Q: The target is ecdysteroid UDP-glucosyltransferase from Henosepilachna vigintioctopunctata, possibly just one domain of it.

Target sequence: MRGATAIKSFIFLVCFIKTCYNARILASIPTSSYSHQVTFRPIWKELAKRGHEIVLMTTDPMEDTENIKQIDMSFSYDIMKKEKYDELVTRKNADPFKVMEKVVAILKKTYFEQLRHPEVQAMIHNKSEQFDLLMIEVVFPIHLGLVERFKAPLIGLSSLDVTNRVHNALGNDAHPVLHPDSSMELIFIH

Starting minibinder, 65 residues: MKKYKVVRIPGPDLELDIIFPLDSSKKVPKAILEILEIIKEFDGSNDKNMIKLIKELRKLIKEKE

A model of the two together, with the target as the first chain:
Amino acid sequence: MRGATAIKSFIFLVCFIKTCYNARILASIPTSSYSHQVTFRPIWKELAKRGHEIVLMTTDPMEDTENIKQIDMSFSYDIMKKEKYDELVTRKNADPFKVMEKVVAILKKTYFEQLRHPEVQAMIHNKSEQFDLLMIEVVFPIHLGLVERFKAPLIGLSSLDVTNRVHNALGNDAHPVLHPDSSMELIFIH
Amino acid sequence: MKKYKVVRIPGPDLELDIIFPLDSSKKVPKAILEILEIIKEFDGSNDKNMIKLIKELRKLIKEKE
């Protein structure tokens, strides 16, 4: 009986220590590219090995891994196929402005549909859900809407100048122009 | 305190823009430090901003004890 009580106390202590030191992380890497997605996998796997919890929104799920919950965004490839993205980007003699406008629209559609995923919506509407850290790829600012819901510190995965735009938005906690009628898109435009 | 730390460092395929409030709980700078350690181990980076941020995070973690 004394050994069973000691085992319960040890298990409780280990669980309490993990809760105090390990972070719960939401990671969103929306770009539909296998070669892009796999470059982050060492980070996910090592963080999980260290006891961190990760909820990963990915277009290319990896093998089931302890402490990593994957939300499968591979339907994004189907959207690009349906919109004939490959045909659009290889078309000869096309107006570059019209091609770019359509490319942007297709990619933005994949980002919006990822936020509409049932598991993502369930997570957003679960009042008990919280994260210690957000890791968000920000080609378009659409997934930064997750920052508004979870209000957690952010690691942005970005092209040039996105850090400066996000820093300017966050550096002034009462900047009316950034937030009057804003979505996260306004932060990245300026 | 509503001060933020903002640092750009090298990442796996894109650069990482690290943005966190200085008054964050200890979990945040600890998780960020571990991410930097993982990137440094796999990429072998000697990036000046990364090294400086690692030192600052260690100091910040100590102050939150």

What is the site like?

A: It combines an exposed strand edge with hydrophobic side chains and a polar rim. The binder's second strand pairs with the target's Leu154 to Ser158 stretch, while its helix lies against target Ile43, Leu47 and Arg50. All structures and outcomes here are predictions, and real binding may differ.

Q: What does the binder mutation Asp13→Thr do?

A: This loop aspartate hydrogen-bonds to target His36 and touches Thr39. With threonine the modelled interface improves, giving a new running best. Thr13 makes a backbone hydrogen bond with target Leu160, while binder Pro12 loses its contacts. Extended strand pairing may outweigh that loss.

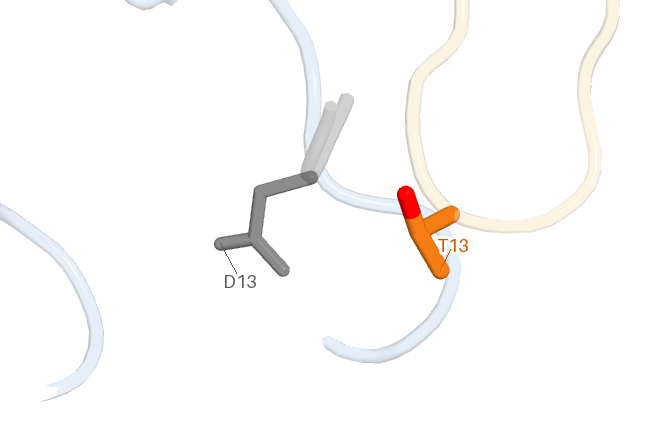
Asp13→Thr, with the old binder laid onto the new pose, the old side chain gray and the new orange; target residues, otherwise blue, are too distant to draw. The close-ups each come from a single predicted structure, whose polar contacts are dashed; the discussion ignores those that don't recur across predictions.

Q: How about Ile18→Thr with Lys27→Arg?

A: Ile18, in the second strand, rests on target Ile155; helical Lys27 hydrogen-bonds to the target's Thr19 backbone and lies along Cys20, Tyr21 and Asn22. The modelled interface deteriorates sharply. Arg27 adds a salt bridge to target Asp132, but Thr18 hardly reaches Ile155. Lost hydrophobic packing may be responsible, though the mutations are not separated.

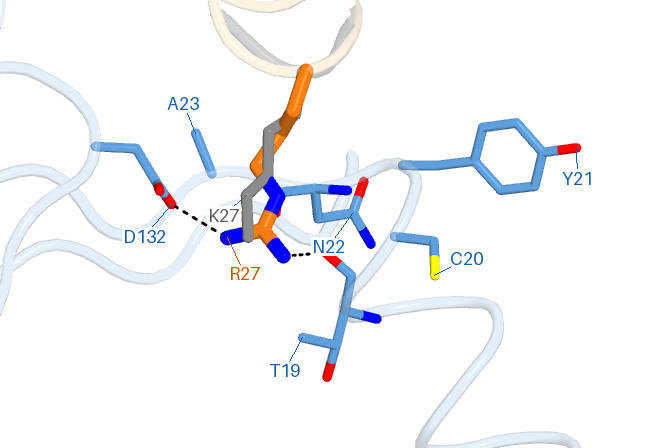
Lys27→Arg with target Thr19, Asn22 and Asp132.

Q: And Thr13→Ile with Ile35→Phe?

A: Thr13 pairs with target Leu160, and helical Ile35 sits among target Leu47, Met135 and Ile155. Together the changes make the modelled interface deteriorate. The backbone bond disappears, and Phe35 trades Leu47 for target Ile43 and Leu157. Either the lost pairing or the bulky ring could be the cause.

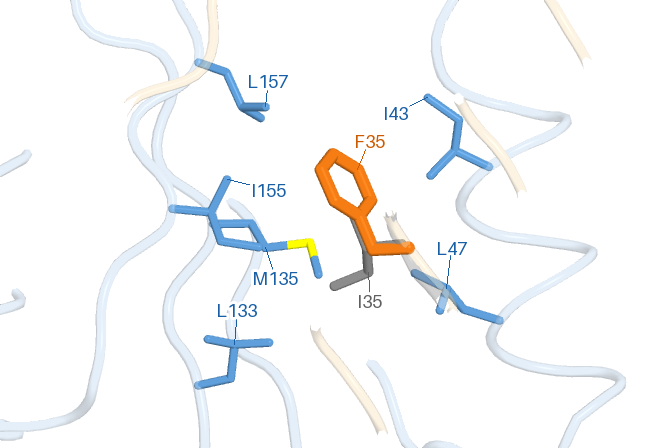
Ile35→Phe among target Ile43, Leu47, Met135, Ile155 and Leu157.

Q: What happens with Glu34→Asp?

A: From the helix, Glu34 touches target Arg50 and hydrogen-bonds to His52. The modelled interface improves, and Asp34 joins Thr13 in the running best. It keeps both contacts and adds a salt bridge to Arg50, probably because the shorter side chain positions its charge better.

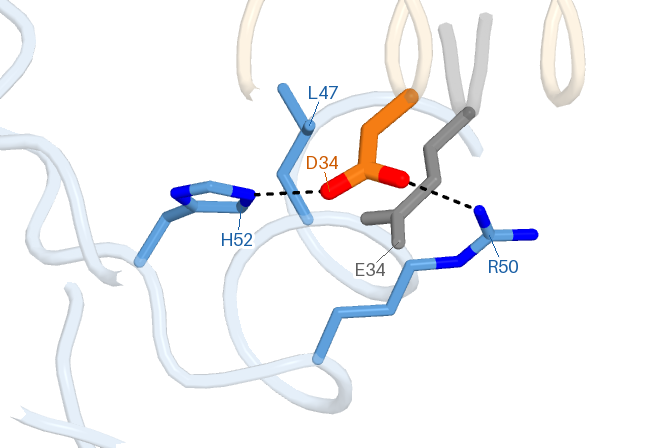
Glu34→Asp beside target Leu47, Arg50 and His52.

Q: What of Leu16→Tyr with Lys30→Ala?

A: Leu16, in the second strand, meets target Leu157, while helical Lys30 only grazes target Tyr21. There is a large deterioration in the modelled interface. Tyr16 additionally reaches target Phe40 and Ile43, but the binder shifts, and its Phe20, Ile32 and Ile35 lose contacts. The ring may be too large, although Ala30 could contribute.

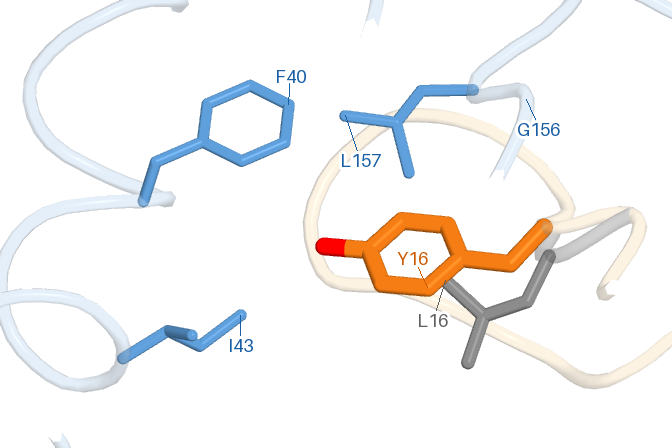
Leu16→Tyr near target Phe40, Ile43 and Leu157, with the old binder laid onto the new pose.

Q: Does Lys3→His change anything?

A: Lys3, in the first strand, just brushes target Ile187. The modelled interface holds level, so the running best stays. His3 finds no lasting partner, suggesting that this side chain contributes little.

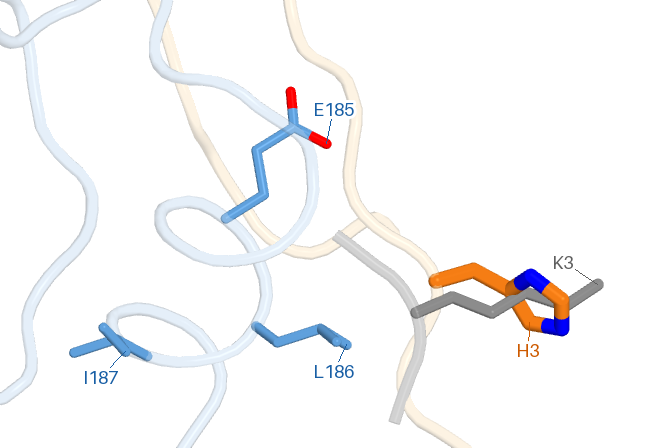
Lys3→His near target Glu185, Leu186 and Ile187.

Q: How does Arg8→Thr with Leu14→Val fare?

A: In the running best, first-strand Arg8 hydrogen-bonds to the target's Val177 backbone and lies against His179 and Pro180. Second-strand Leu14 touches target Phe40 and Ser159. The modelled interface deteriorates greatly. The binder moves, Thr8 only skims target Leu178, and Val14 keeps just Phe40. Both replacements plausibly lack reach.

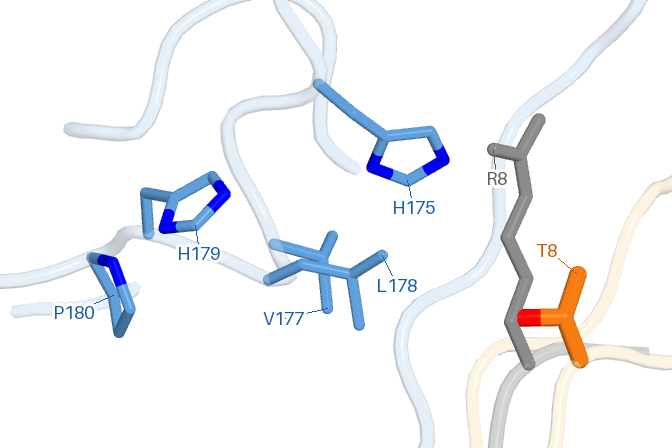
Arg8→Thr with target Val177, Leu178, His179 and Pro180.

Q: And Leu16→Arg?

A: This replaces the leucine lying against target Leu157, and the modelled interface deteriorates severely. Arg16 scarcely meets Leu157, the pose changes, and binder Ile18, Phe20 and Ile32 lose packing. A long, charged side chain probably fits poorly in these hydrophobic surroundings.

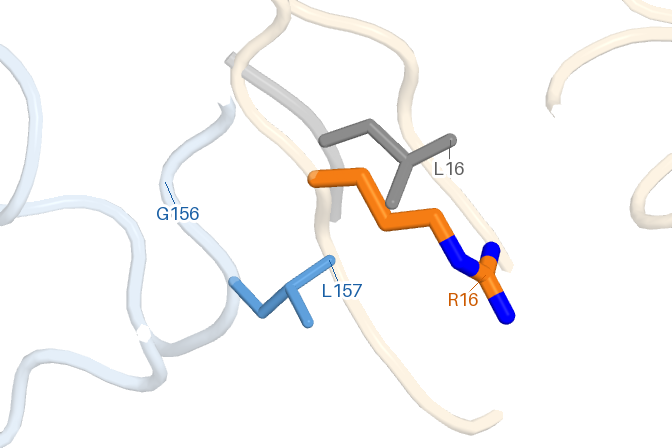
Leu16→Arg by target Gly156 and Leu157, with the old binder laid onto the new pose.

Q: What does Leu22→Asn do?

A: Leu22 sits in a loop, in marginal contact with target Glu185. The modelled interface deteriorates markedly. Asn22 has no stable partner, and binder Phe20 and Ile32 lose target Pro153 and Ile155, respectively. Its own contacts don't explain this; leucine may support the binder's fold.

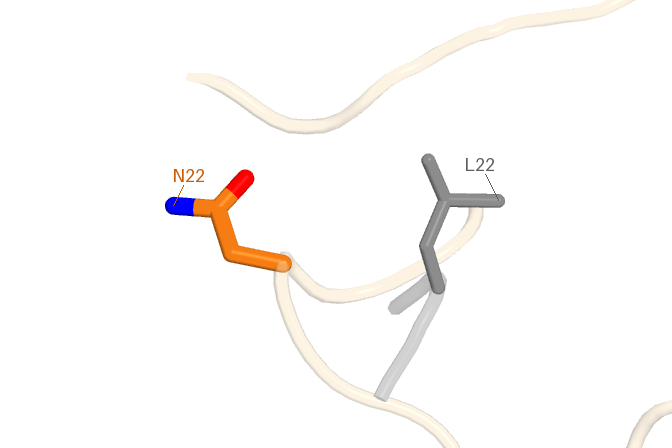
Leu22→Asn, with the old binder laid onto the new pose and no target residue near enough to draw.

Q: What about Ile18→Phe?

A: Ile18 leans on target Ile155. With phenylalanine, the modelled interface deteriorates steeply. The ring still touches Ile155, but binder Ile32 and Ile35 no longer do, suggesting that it crowds the helix off their shared patch.

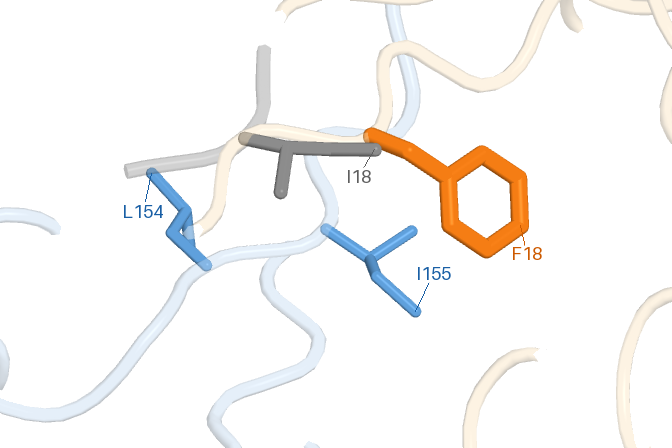
Ile18→Phe against target Leu154 and Ile155.

Q: How does the Lys27→Tyr trial go?

A: Lys27 runs along target Cys20, Tyr21 and Asn22. A major deterioration of the modelled interface follows. Tyr27 merely grazes target Thr19, and the binder shifts, loosening its Lys26 and Ile32. A rigid ring may be unable to follow the surface as lysine does.

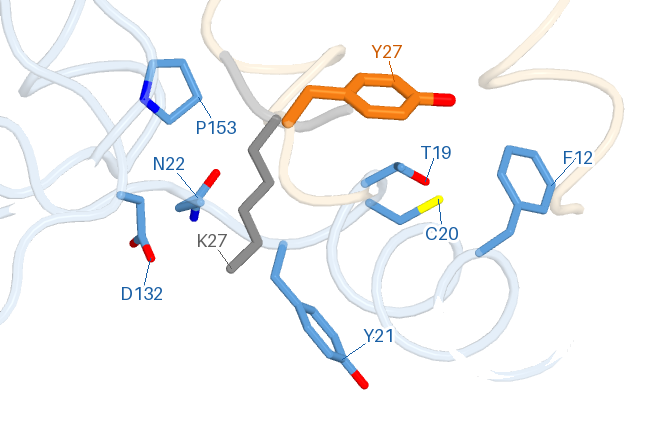
Lys27→Tyr with target Thr19, Cys20, Tyr21 and Asn22.

Q: And Ile19→Val?

A: Ile19 pairs its strand backbone with target Leu154. The modelled interface is essentially unchanged, and the mutation is not kept. Val19 preserves the bond and touches target Phe188; both β-branched residues presumably suit the strand.

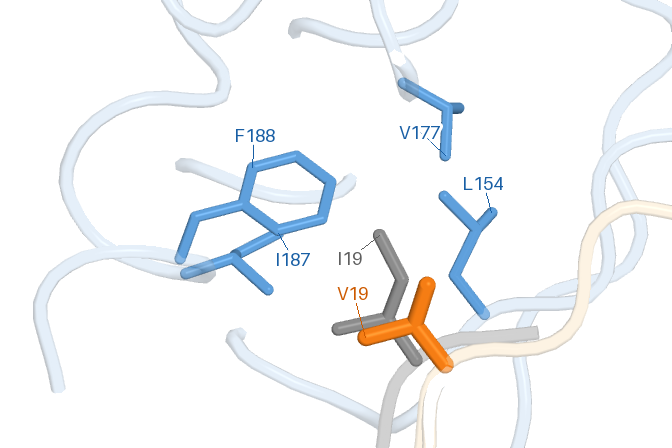
Ile19→Val near target Leu154 and Phe188.

Q: What comes of Ala31→Gly?

A: Helical Ala31 lightly touches target Ala23, His52 and Leu133. The modelled interface deteriorates substantially. Gly31 stays near them, but the pose shifts and binder Leu16, Phe20 and Lys26 lose packing. Glycine's flexibility may destabilize the helix.

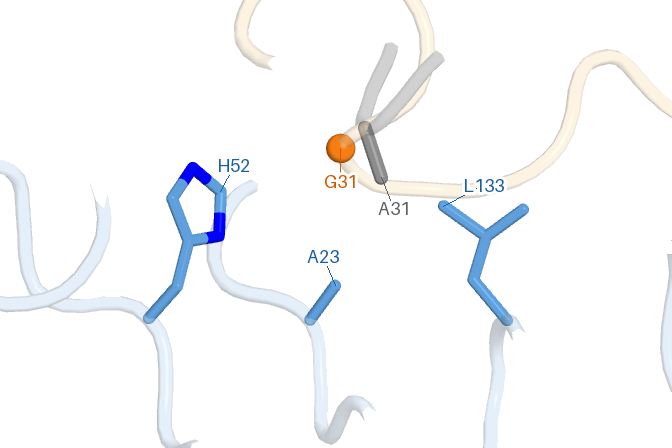
Ala31→Gly among target Ala23, His52 and Leu133.

Q: How about Met1→Ser with Tyr4→Trp?

A: Terminal Met1 touches target Phe188; first-strand Tyr4 pairs with the target's Leu186 backbone and contacts Ile189. The modelled interface stays about the same, and neither mutation is carried forward. Neither new residue holds a steady contact, so this end of the binder may be adaptable.

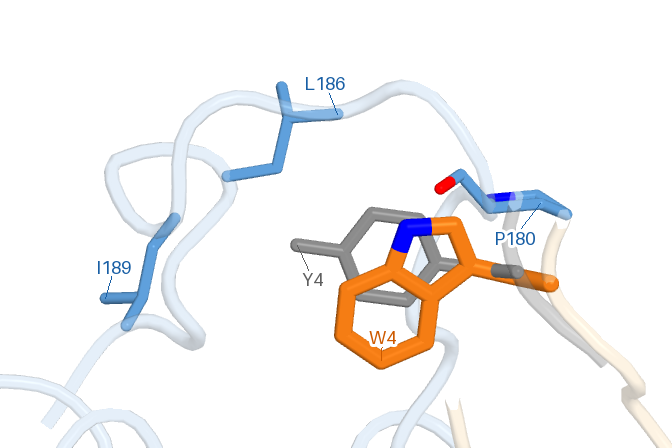
Tyr4→Trp with target Pro180, Leu186 and Ile189.

Q: And Tyr4→Trp with Ile18→Val?

A: Tyr4 again starts against target Leu186 and Ile189, and Ile18 against target Ile155. The modelled interface improves, so both mutations enter the running best. Trp4 keeps the backbone bond and lies against target Phe188, while Val18 retains Ile155. Aromatic packing and a compact strand residue may each help, but no trial isolates either.

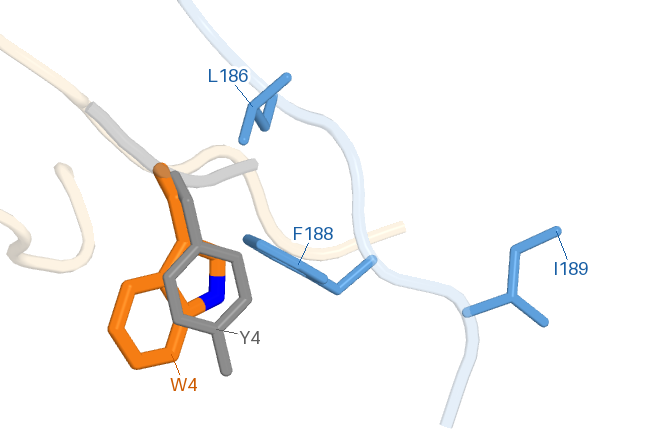
Tyr4→Trp with target Leu186, Phe188 and Ile189.

Q: What does Lys27→Pro do?

A: Lys27 hydrogen-bonds to the target's Thr19 backbone and contacts Cys20 through Asn22. Here the modelled interface deteriorates. Pro27 touches target Tyr21 and Ala23, the binder shifts, and its Trp4, Val6 and Arg8 lose some packing. Proline cannot donate that hydrogen bond, which may contribute.

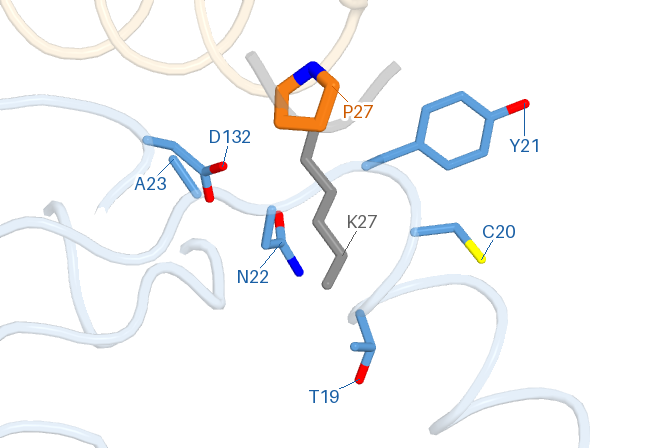
Lys27→Pro near target Thr19, Tyr21 and Ala23.

Q: What about Lys2→Ile with Lys26→Ile?

A: First-strand Lys2 touches target His190, and helical Lys26 hydrogen-bonds to target Tyr21. The modelled interface deteriorates heavily. Ile2 has no steady partner, Ile26 only brushes target Lys151 and Pro153, and binder Lys27 loses its bond to target Thr19. Lost polar anchoring is a plausible cause, though either mutation could be responsible.

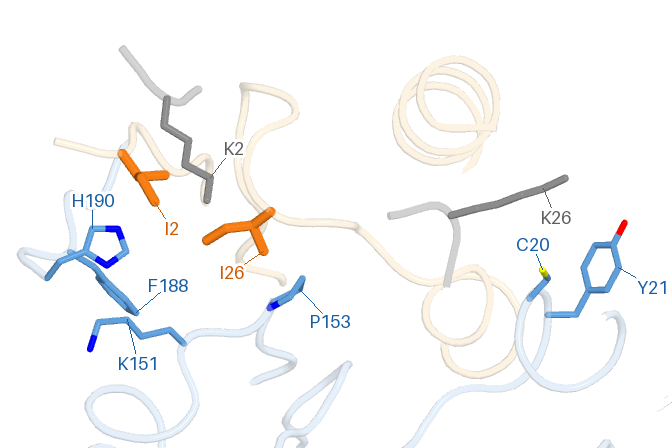
Lys2→Ile and Lys26→Ile with target Tyr21, Lys151, Pro153 and His190.

Q: Which design is best overall?

A: The one carrying Tyr4→Trp, Asp13→Thr, Ile18→Val and Glu34→Asp. Its modelled interface improves greatly on the start and is predicted with confidence.

Final sequence: MKKWKVVRIPGPTLELDVIFPLDSSKKVPKAILDILEIIKEFDGSNDKNMIKLIKELRKLIKEKE

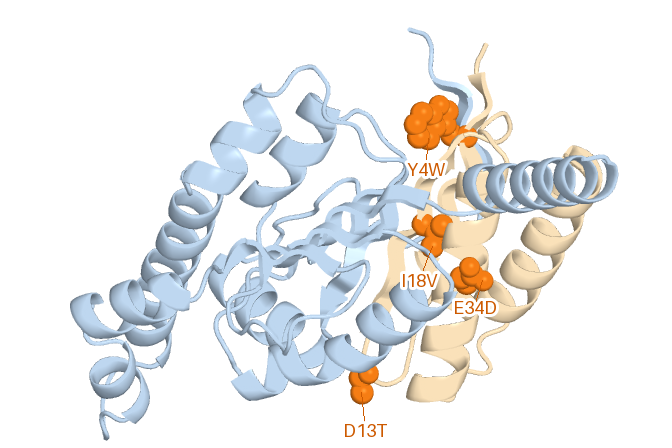
The final complex, with the target pale blue, the binder pale orange and side chains that differ from the start as orange spheres.

Q: So what does this target want from a binder?

A: The predictions favor backbone pairing: binder residues 13, 15, 17 and 19 along target Leu160 to Leu154, and binder residues 4 and 6 with target Leu186 and Met184. Alongside, they favor aliphatic side chains of moderate size at binder positions 16, 18, 32, 35 and 38, covering target Leu157, Ile155, Leu133, Leu47 and Ile43, with binder Phe20 on target Pro153.

At the rim, they favor binder Asp34 and Glu37 facing target Arg50, lysines at binder positions 26 and 27 beside target Tyr21, and binder Arg8 reaching the target loop around His179.

They disfavor bulk or charge in the hydrophobic center, tyrosine or proline at binder position 27, glycine at 31 and asparagine at 22. Every large deterioration comes with lost packing at binder Phe20 or Ile32, so a new contact seems a poor trade if it disturbs those.